Q: The target is an SCP domain-containing protein from Mycobacteriaceae: MPVSVRQCARVLPAAVVVLATATVGAPDAHADNKRLNSAVVSAVYTLQHQAGCTNDVVRNNALTLAAEWHAEDMMSNRNINGDTGSDGSTPQDRANAAGFRGRAAETVAINPAIAISSLELVNQWYSNPDDMAIIRDCANNTIGVWSDNSMDRTVVVAVYGQPDLPKR

The starting nanobody is: QVQLAESGGGLVQPGGSLRLSCSASGGISAFYETGWYRQAPGKQRELVASIKISVDVTTNYADSVKGRFTISRDNVEKRVYLEMNNLKPEDTAVYYCNAKYPKAEYWGQGTQVTVSS

Structure prediction before any mutation:
Amino acid sequence: MPVSVRQCARVLPAAVVVLATATVGAPDAHADNKRLNSAVVSAVYTLQHQAGCTNDVVRNNALTLAAEWHAEDMMSNRNINGDTGSDGSTPQDRANAAGFRGRAAETVAINPAIAISSLELVNQWYSNPDDMAIIRDCANNTIGVWSDNSMDRTVVVAVYGQPDLPKR
Amino acid sequence: QVQLAESGGGLVQPGGSLRLSCSASGGISAFYETGWYRQAPGKQRELVASIKISVDVTTNYADSVKGRFTISRDNVEKRVYLEMNNLKPEDTAVYYCNAKYPKAEYWGQGTQVTVSS
Repeated sequence: MPVSVRQCARVLPAAVVVLATATVGAPDAHADNKRLNSAVVSAVYTLQHQAGCTNDVVRNNALTLAAEWHAEDMMSNRNINGDTGSDGSTPQDRANAAGFRGRAAETVAINPAIAISSLELVNQWYSNPDDMAIIRDCANNTIGVWSDNSMDRTVVVAVYGQPDLPKR
Repeated sequence: QVQLAESGGGLVQPGGSLRLSCSASGGISAFYETGWYRQAPGKQRELVASIKISVDVTTNYADSVKGRFTISRDNVEKRVYLEMNNLKPEDTAVYYCNAKYPKAEYWGQGTQVTVSS
């Protein structure tokens, strides 16, 4: 009977939970969407695992910035309803400019109202085969999410990434 | 259609200060890089300062203005600023706001800065 005792005891201190008691009230793009964005990340994780993925879905700041840029572009340019930016840029072009190294894909949700629940937004993607093909791809293991809203329009952009490895 | 608008230029004595401001019709936050260029009479347009928003905020300054000028971006006011201190006659130029989107570059009409006794 082999006995292998390998104790990698990493005593990590308890995570310091910073209590964010942010007061909601700003009429412009604001930190209020932080909860929506986080809920979307959690939903993508769930959808991936329902599809058989075993990976985590890790937030990436470059993908989040790319998502922000496109969300703001869509809010400023009401004729944009998809992935192509006002300058003709693709999700990959924006991810590259944000500093992401790897392949990027994108899903977009639009609601002609001031708000959208994360459940309603994810249901839009769930009912769209092209969006679900992106979400179900287990290689898409990093994500950035941004949402923005006005009185008559809410946009949510999720940018998914497959990071490059250092070697080939 | 994106339009950039500069303000804050004018006439100032050497050693003085000015603050330039730039806004975009669709909001400045949609651009990954914004900046200020200047063109003096008889010279080519040159970079003065830029601010790039990626995973990190990165600023870049021309050597001639380093330590005297500061670029900043205000996400609440949706503006890009250039604080110009200790102004010199050689800073006299038309100053242009610049904004970059991944496949496009935009310019303002310019604002005159004159440093003279």

A: All structures and binding changes discussed here are computed predictions, not laboratory measurements.

Q: What does Pro102Tyr in the binder's CDR3 do?

A: Pro102 rests against target Arg94 and Ala97. The variant is predicted to bind more weakly. It has no reliable modelled pose, but an aromatic ring may be too bulky beside that target helix.

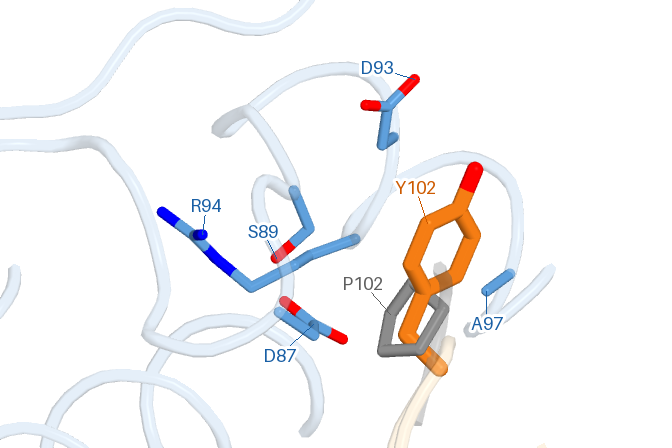
Pro102Tyr, with the old side chain gray, the new one orange, and target residues including Arg94 and Ala97 blue. In every panel, a dashed line is a polar contact in that particular model; the text follows the consensus of the predictions, so the two can differ.

Q: And Pro102Glu, replacing the same contacts?

A: Predicted binding is weaker, and the pose is uncertain. Target Asp87 and Asp93 lie nearby and might repel the glutamate.

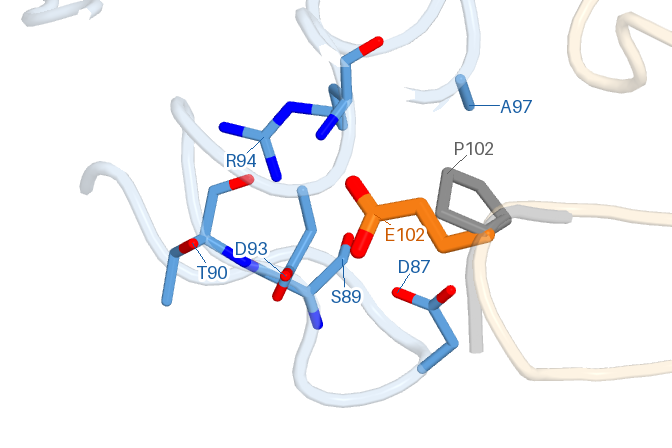
Pro102Glu overlaid on the earlier pose, near target Asp87 and Asp93.

Q: What about the opposite charge, Pro102Lys?

A: This is also a poorer predicted binder, with no dependable pose. Since neither charge helps, the spot beside target Ala97 may prefer a nonpolar side chain.

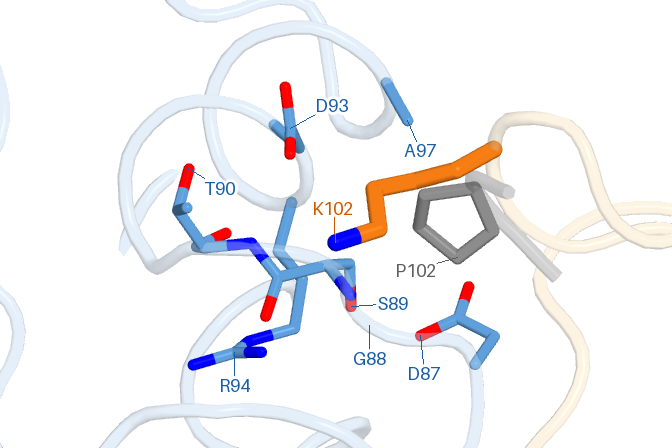
Pro102Lys overlaid on the earlier pose, near target Asp93, Arg94 and Ala97.

Q: What happens with Tyr32Val in CDR1?

A: Tyr32 lies against target Trp69 and Ala97. The variant is predicted to bind more tightly and becomes the working design. Valine keeps both contacts, so a compact side chain probably fits this hydrophobic patch more easily.

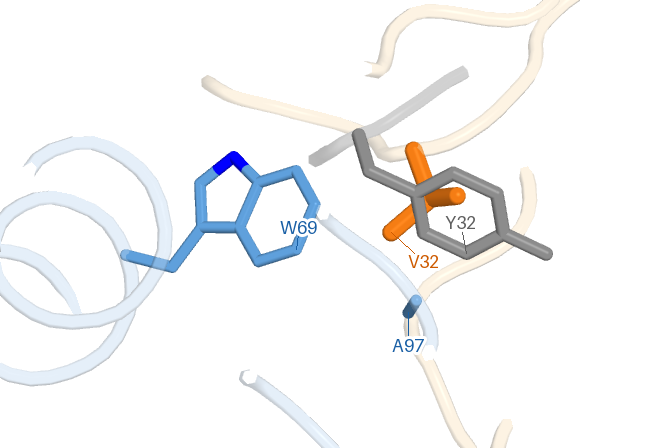
Tyr32Val beside target Trp69 and Ala97.

Q: How does Tyr101Asn with Pro102Tyr fare?

A: Binder Tyr101 hydrogen-bonds to the target's Trp69 backbone and contacts Trp69 and Asp87, while the proline meets Arg94 and Ala97. Predicted binding is much weaker. The new contacts are uncertain, and the loss cannot be divided between the mutations.

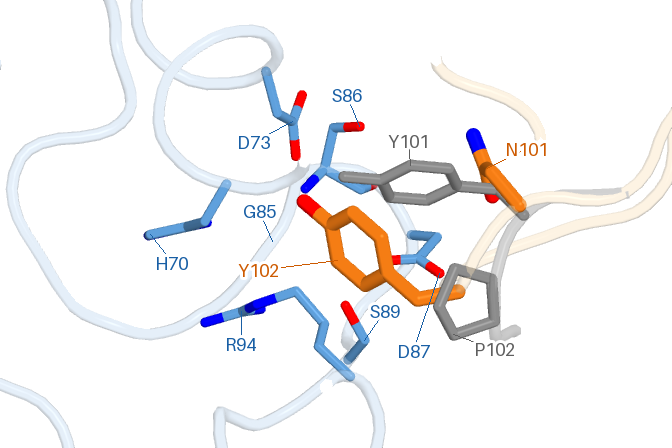
Tyr101Asn and Pro102Tyr overlaid on the earlier pose, near target Asp73, Asp87 and Arg94.

Q: What about Ser29Arg in CDR1?

A: Ser29 only grazes target Glu72. The variant is a far better predicted binder and becomes the working design. Arginine also just brushes Glu72, so the contacts do not explain the gain, though its long, positive side chain may suit this acidic region.

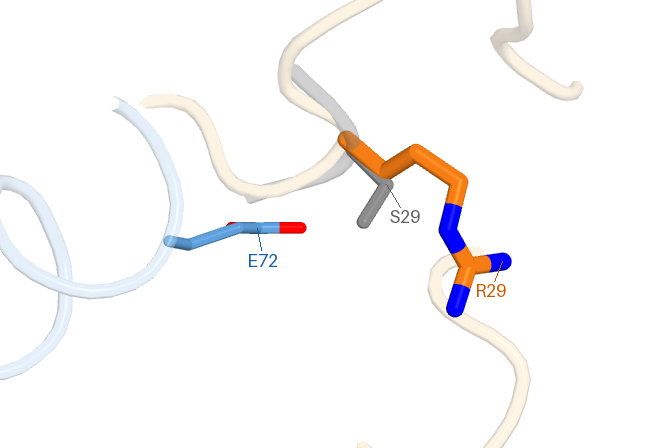
Ser29Arg beside target Glu72.

Q: What does Pro102Leu do on that background?

A: The proline still sits on target Arg94 and Ala97. This variant is predicted to bind much more weakly. Leucine keeps those contacts and adds target Trp69, Ser89 and Asp93, but binder Val32 loses Ala97. With its present neighbours, leucine may disturb the surrounding fit.

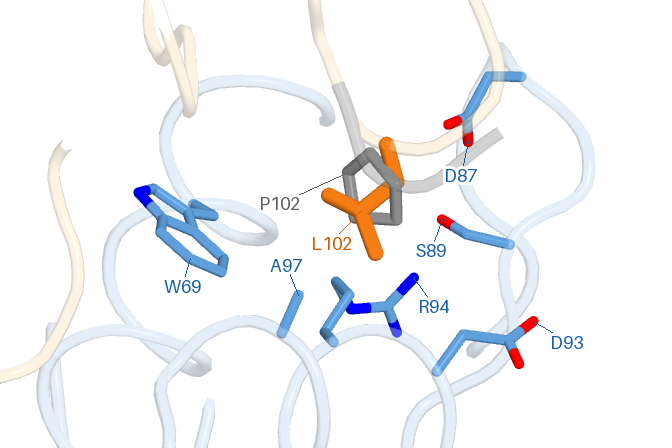
Pro102Leu among target Trp69, Ser89, Asp93, Arg94 and Ala97.

Q: And Ile28Met with Tyr101Phe?

A: Ile28 in CDR1 touches target Asp73, and Tyr101 touches target Trp69 and Asp87. Predicted binding is far weaker. Met28 finds no lasting contact, Phe101 keeps only Asp87, and binder Val32 loses Ala97. Phenylalanine lacks the hydrogen bond to Trp69, but either mutation could be responsible.

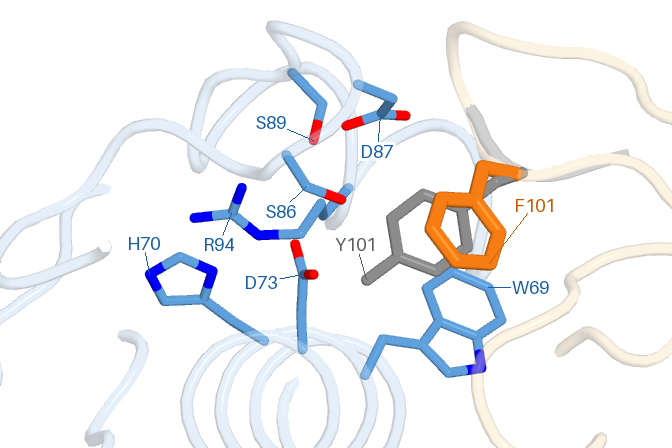
Tyr101Phe near target Trp69, Asp73 and Asp87.

Q: What comes of Arg29Asn with Pro102Tyr?

A: The arginine skims target Glu72, and the proline contacts Arg94 and Ala97. The result is a much poorer predicted binder that cannot be placed reliably. Both mutations may contribute, given the earlier results at these positions.

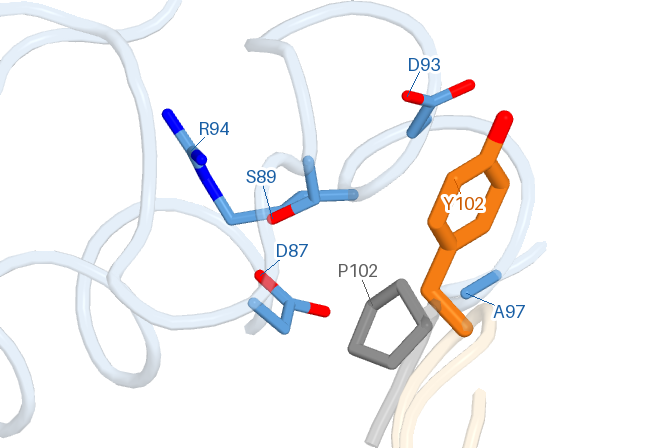
Pro102Tyr overlaid on the earlier pose, near target Arg94 and Ala97.

Q: How about Arg29Lys, which keeps the charge?

A: Arg29 has only its marginal contact with target Glu72. The variant is predicted to bind more weakly. Lysine makes no persistent contact, suggesting that arginine's reach or guanidinium group matters beyond charge alone.

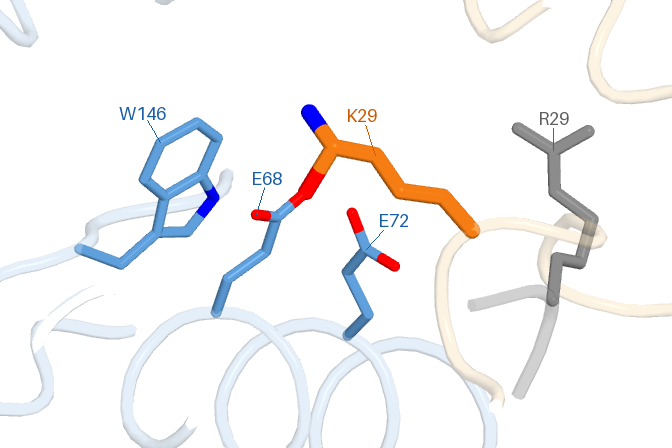
Arg29Lys, with the old binder overlaid on the new pose, near target Glu68, Glu72 and Trp146.

Q: What about Ala30Lys in CDR1 with Ser54Val in CDR2?

A: Ala30's backbone hydrogen-bonds to target Glu72, and Ser54 touches target Ala98. Predicted binding is weaker. Lys30 forms a salt bridge with target Asp73, Arg29 gains bridges to Glu68 and Glu72, and Val54 stays against Ala98. However, binder Ile28 loses Asp73, Val32 loses Ala97, and Val55 loses its backbone hydrogen bond to Ala98. These losses may outweigh the new charge pairs.

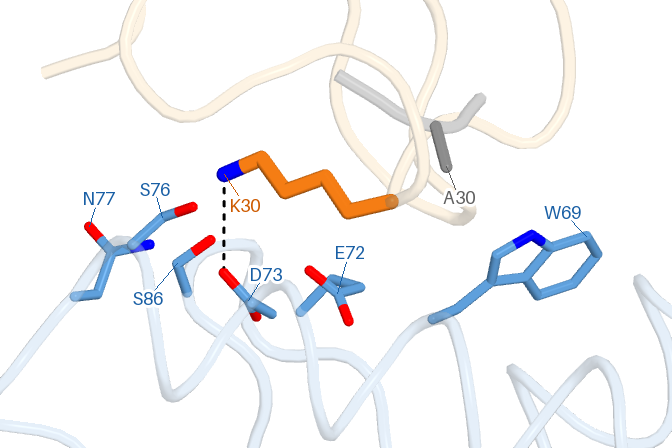
Ala30Lys near target Glu72 and Asp73.

Q: And Ala30His with Pro102Ser?

A: The alanine has that backbone bond to target Glu72, and the proline leans on Arg94 and Ala97. The variant is predicted to bind far more weakly. Without a trustworthy pose, the cause stays open.

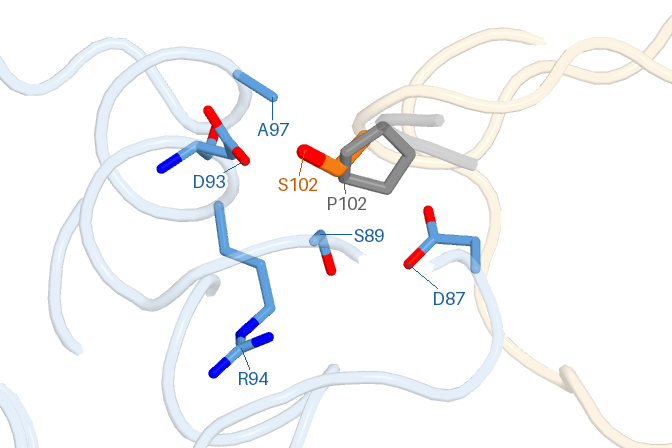
Pro102Ser near target Asp93, Arg94 and Ala97.

Q: What does Ile53Val in CDR2 do?

A: Ile53 lightly touches target Leu65, Trp69 and Ala97. Predicted binding is essentially unchanged, so the working design keeps isoleucine. Valine makes the same faint contacts, suggesting that the extra carbon matters little.

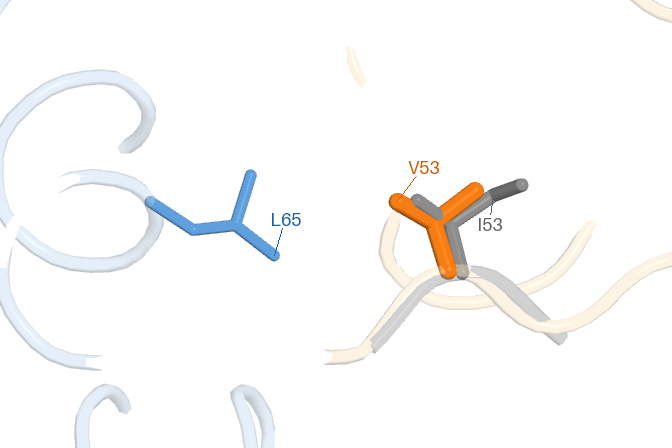
Ile53Val beside target Leu65.

Q: How does Tyr101Met with Pro102Leu fare?

A: The tyrosine bonds to the target's Trp69 backbone and touches Asp87, while the proline meets Arg94 and Ala97. Predicted binding is stronger, and this becomes the working design.

The pose shifts. Met101 lies against target Asp73 and Asp87, while Leu102 contacts Ser89, Asp93, Arg94 and Ala97 and hydrogen-bonds to Asp87 through its backbone. Binder Gly26 gains a backbone hydrogen bond to Ser76 and Arg29 a salt bridge to Glu68, although Ile28 loses Asp73 and Val32 loses Ala97. Leucine alone is strongly unfavorable, so flexible methionine may allow a pose that accommodates it.

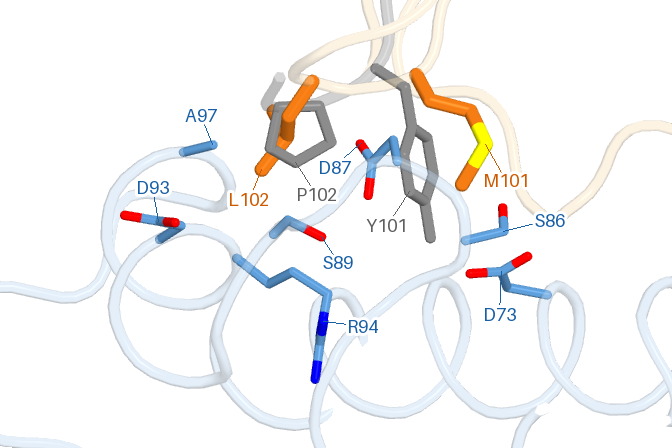
Tyr101Met and Pro102Leu among target Asp73, Asp87, Asp93 and Arg94.

Q: What about Val32Trp with Ala104Thr?

A: Val32 sits on target Trp69, and Ala104 in CDR3 hardly reaches target Asp87. This is a poorer predicted binder. Trp32 keeps the Trp69 contact, and Thr104 settles against Asp87. A preference for a small residue at 32 would fit, but neither mutation is tested alone.

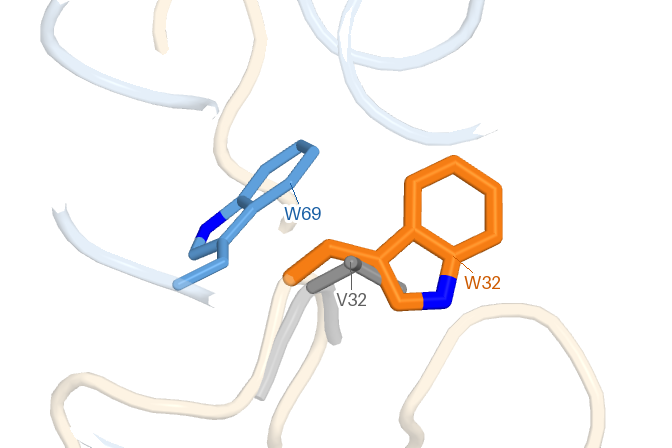
Val32Trp beside target Trp69.

Q: And Arg29Thr with Lys103Gln?

A: Arg29 now contacts target Glu72 and Trp146 and forms a salt bridge with Glu68. Lys103 in CDR3 contacts target Asp87 and Ser89 and bridges to Asp93. The variant is predicted to bind more weakly. Thr29 only grazes the target, while Gln103 keeps the Asp87 and Ser89 contacts and hydrogen-bonds to Asp93. Losing the two salt bridges plausibly hurts, even though binder Lys78 gains others with target Glu72 and Asp148.

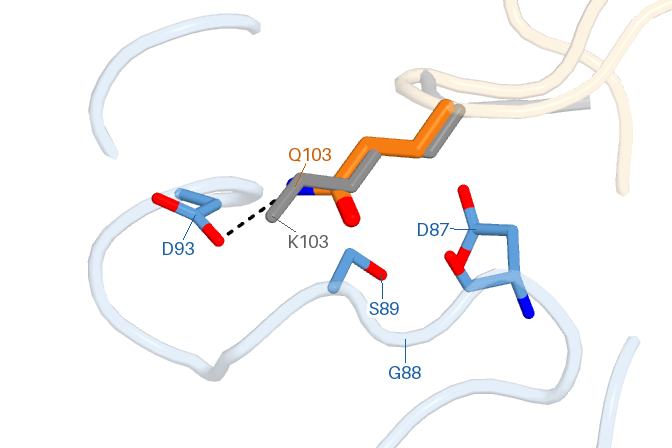
Lys103Gln near target Asp87, Ser89 and Asp93.

Q: Which design is best overall?

A: The one carrying Ser29Arg, Tyr32Val, Tyr101Met and Pro102Leu, which has a confidently modelled interface and is predicted to bind far more tightly than the start: QVQLAESGGGLVQPGGSLRLSCSASGGIRAFVETGWYRQAPGKQRELVASIKISVDVTTNYADSVKGRFTISRDNVEKRVYLEMNNLKPEDTAVYYCNAKMLKAEYWGQGTQVTVSS

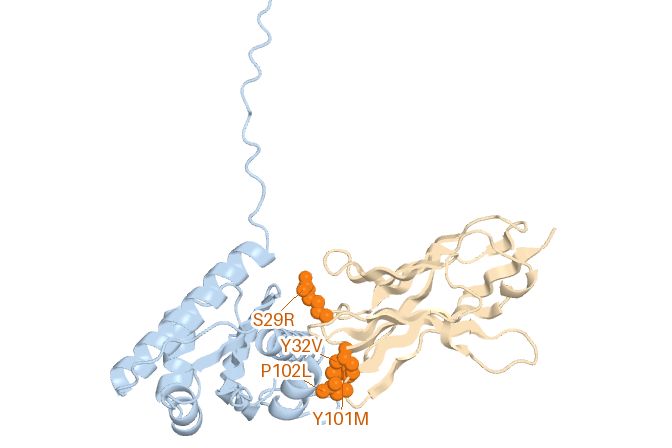
The final complex, with the target pale blue, the binder pale orange and the mutated side chains as orange spheres.

Q: What does this target want from a binder?

A: In CDR1, the predictions favor arginine at 29, facing target Glu68 and Glu72, and compact valine at 32, on Trp69. In CDR3, they favor methionine at 101 and leucine at 102 as a pair around target Asp87, Arg94 and Ala97, probably with lysine at 103 for Asp93. Small Gly26 and Ala30 support the interface at target Ser76, Glu72 and Asp73, as do nonpolar Ile53 and Val55 at target Leu65, Ala62 and Ala98.

The predictions disfavor lysine in place of Arg29, tyrosine or a charge in place of Pro102, Leu102 alongside Tyr101, and probably large aromatics at 32. Extra contacts or salt bridges do not ensure stronger predicted binding, so each mutation is best judged together with its neighbours.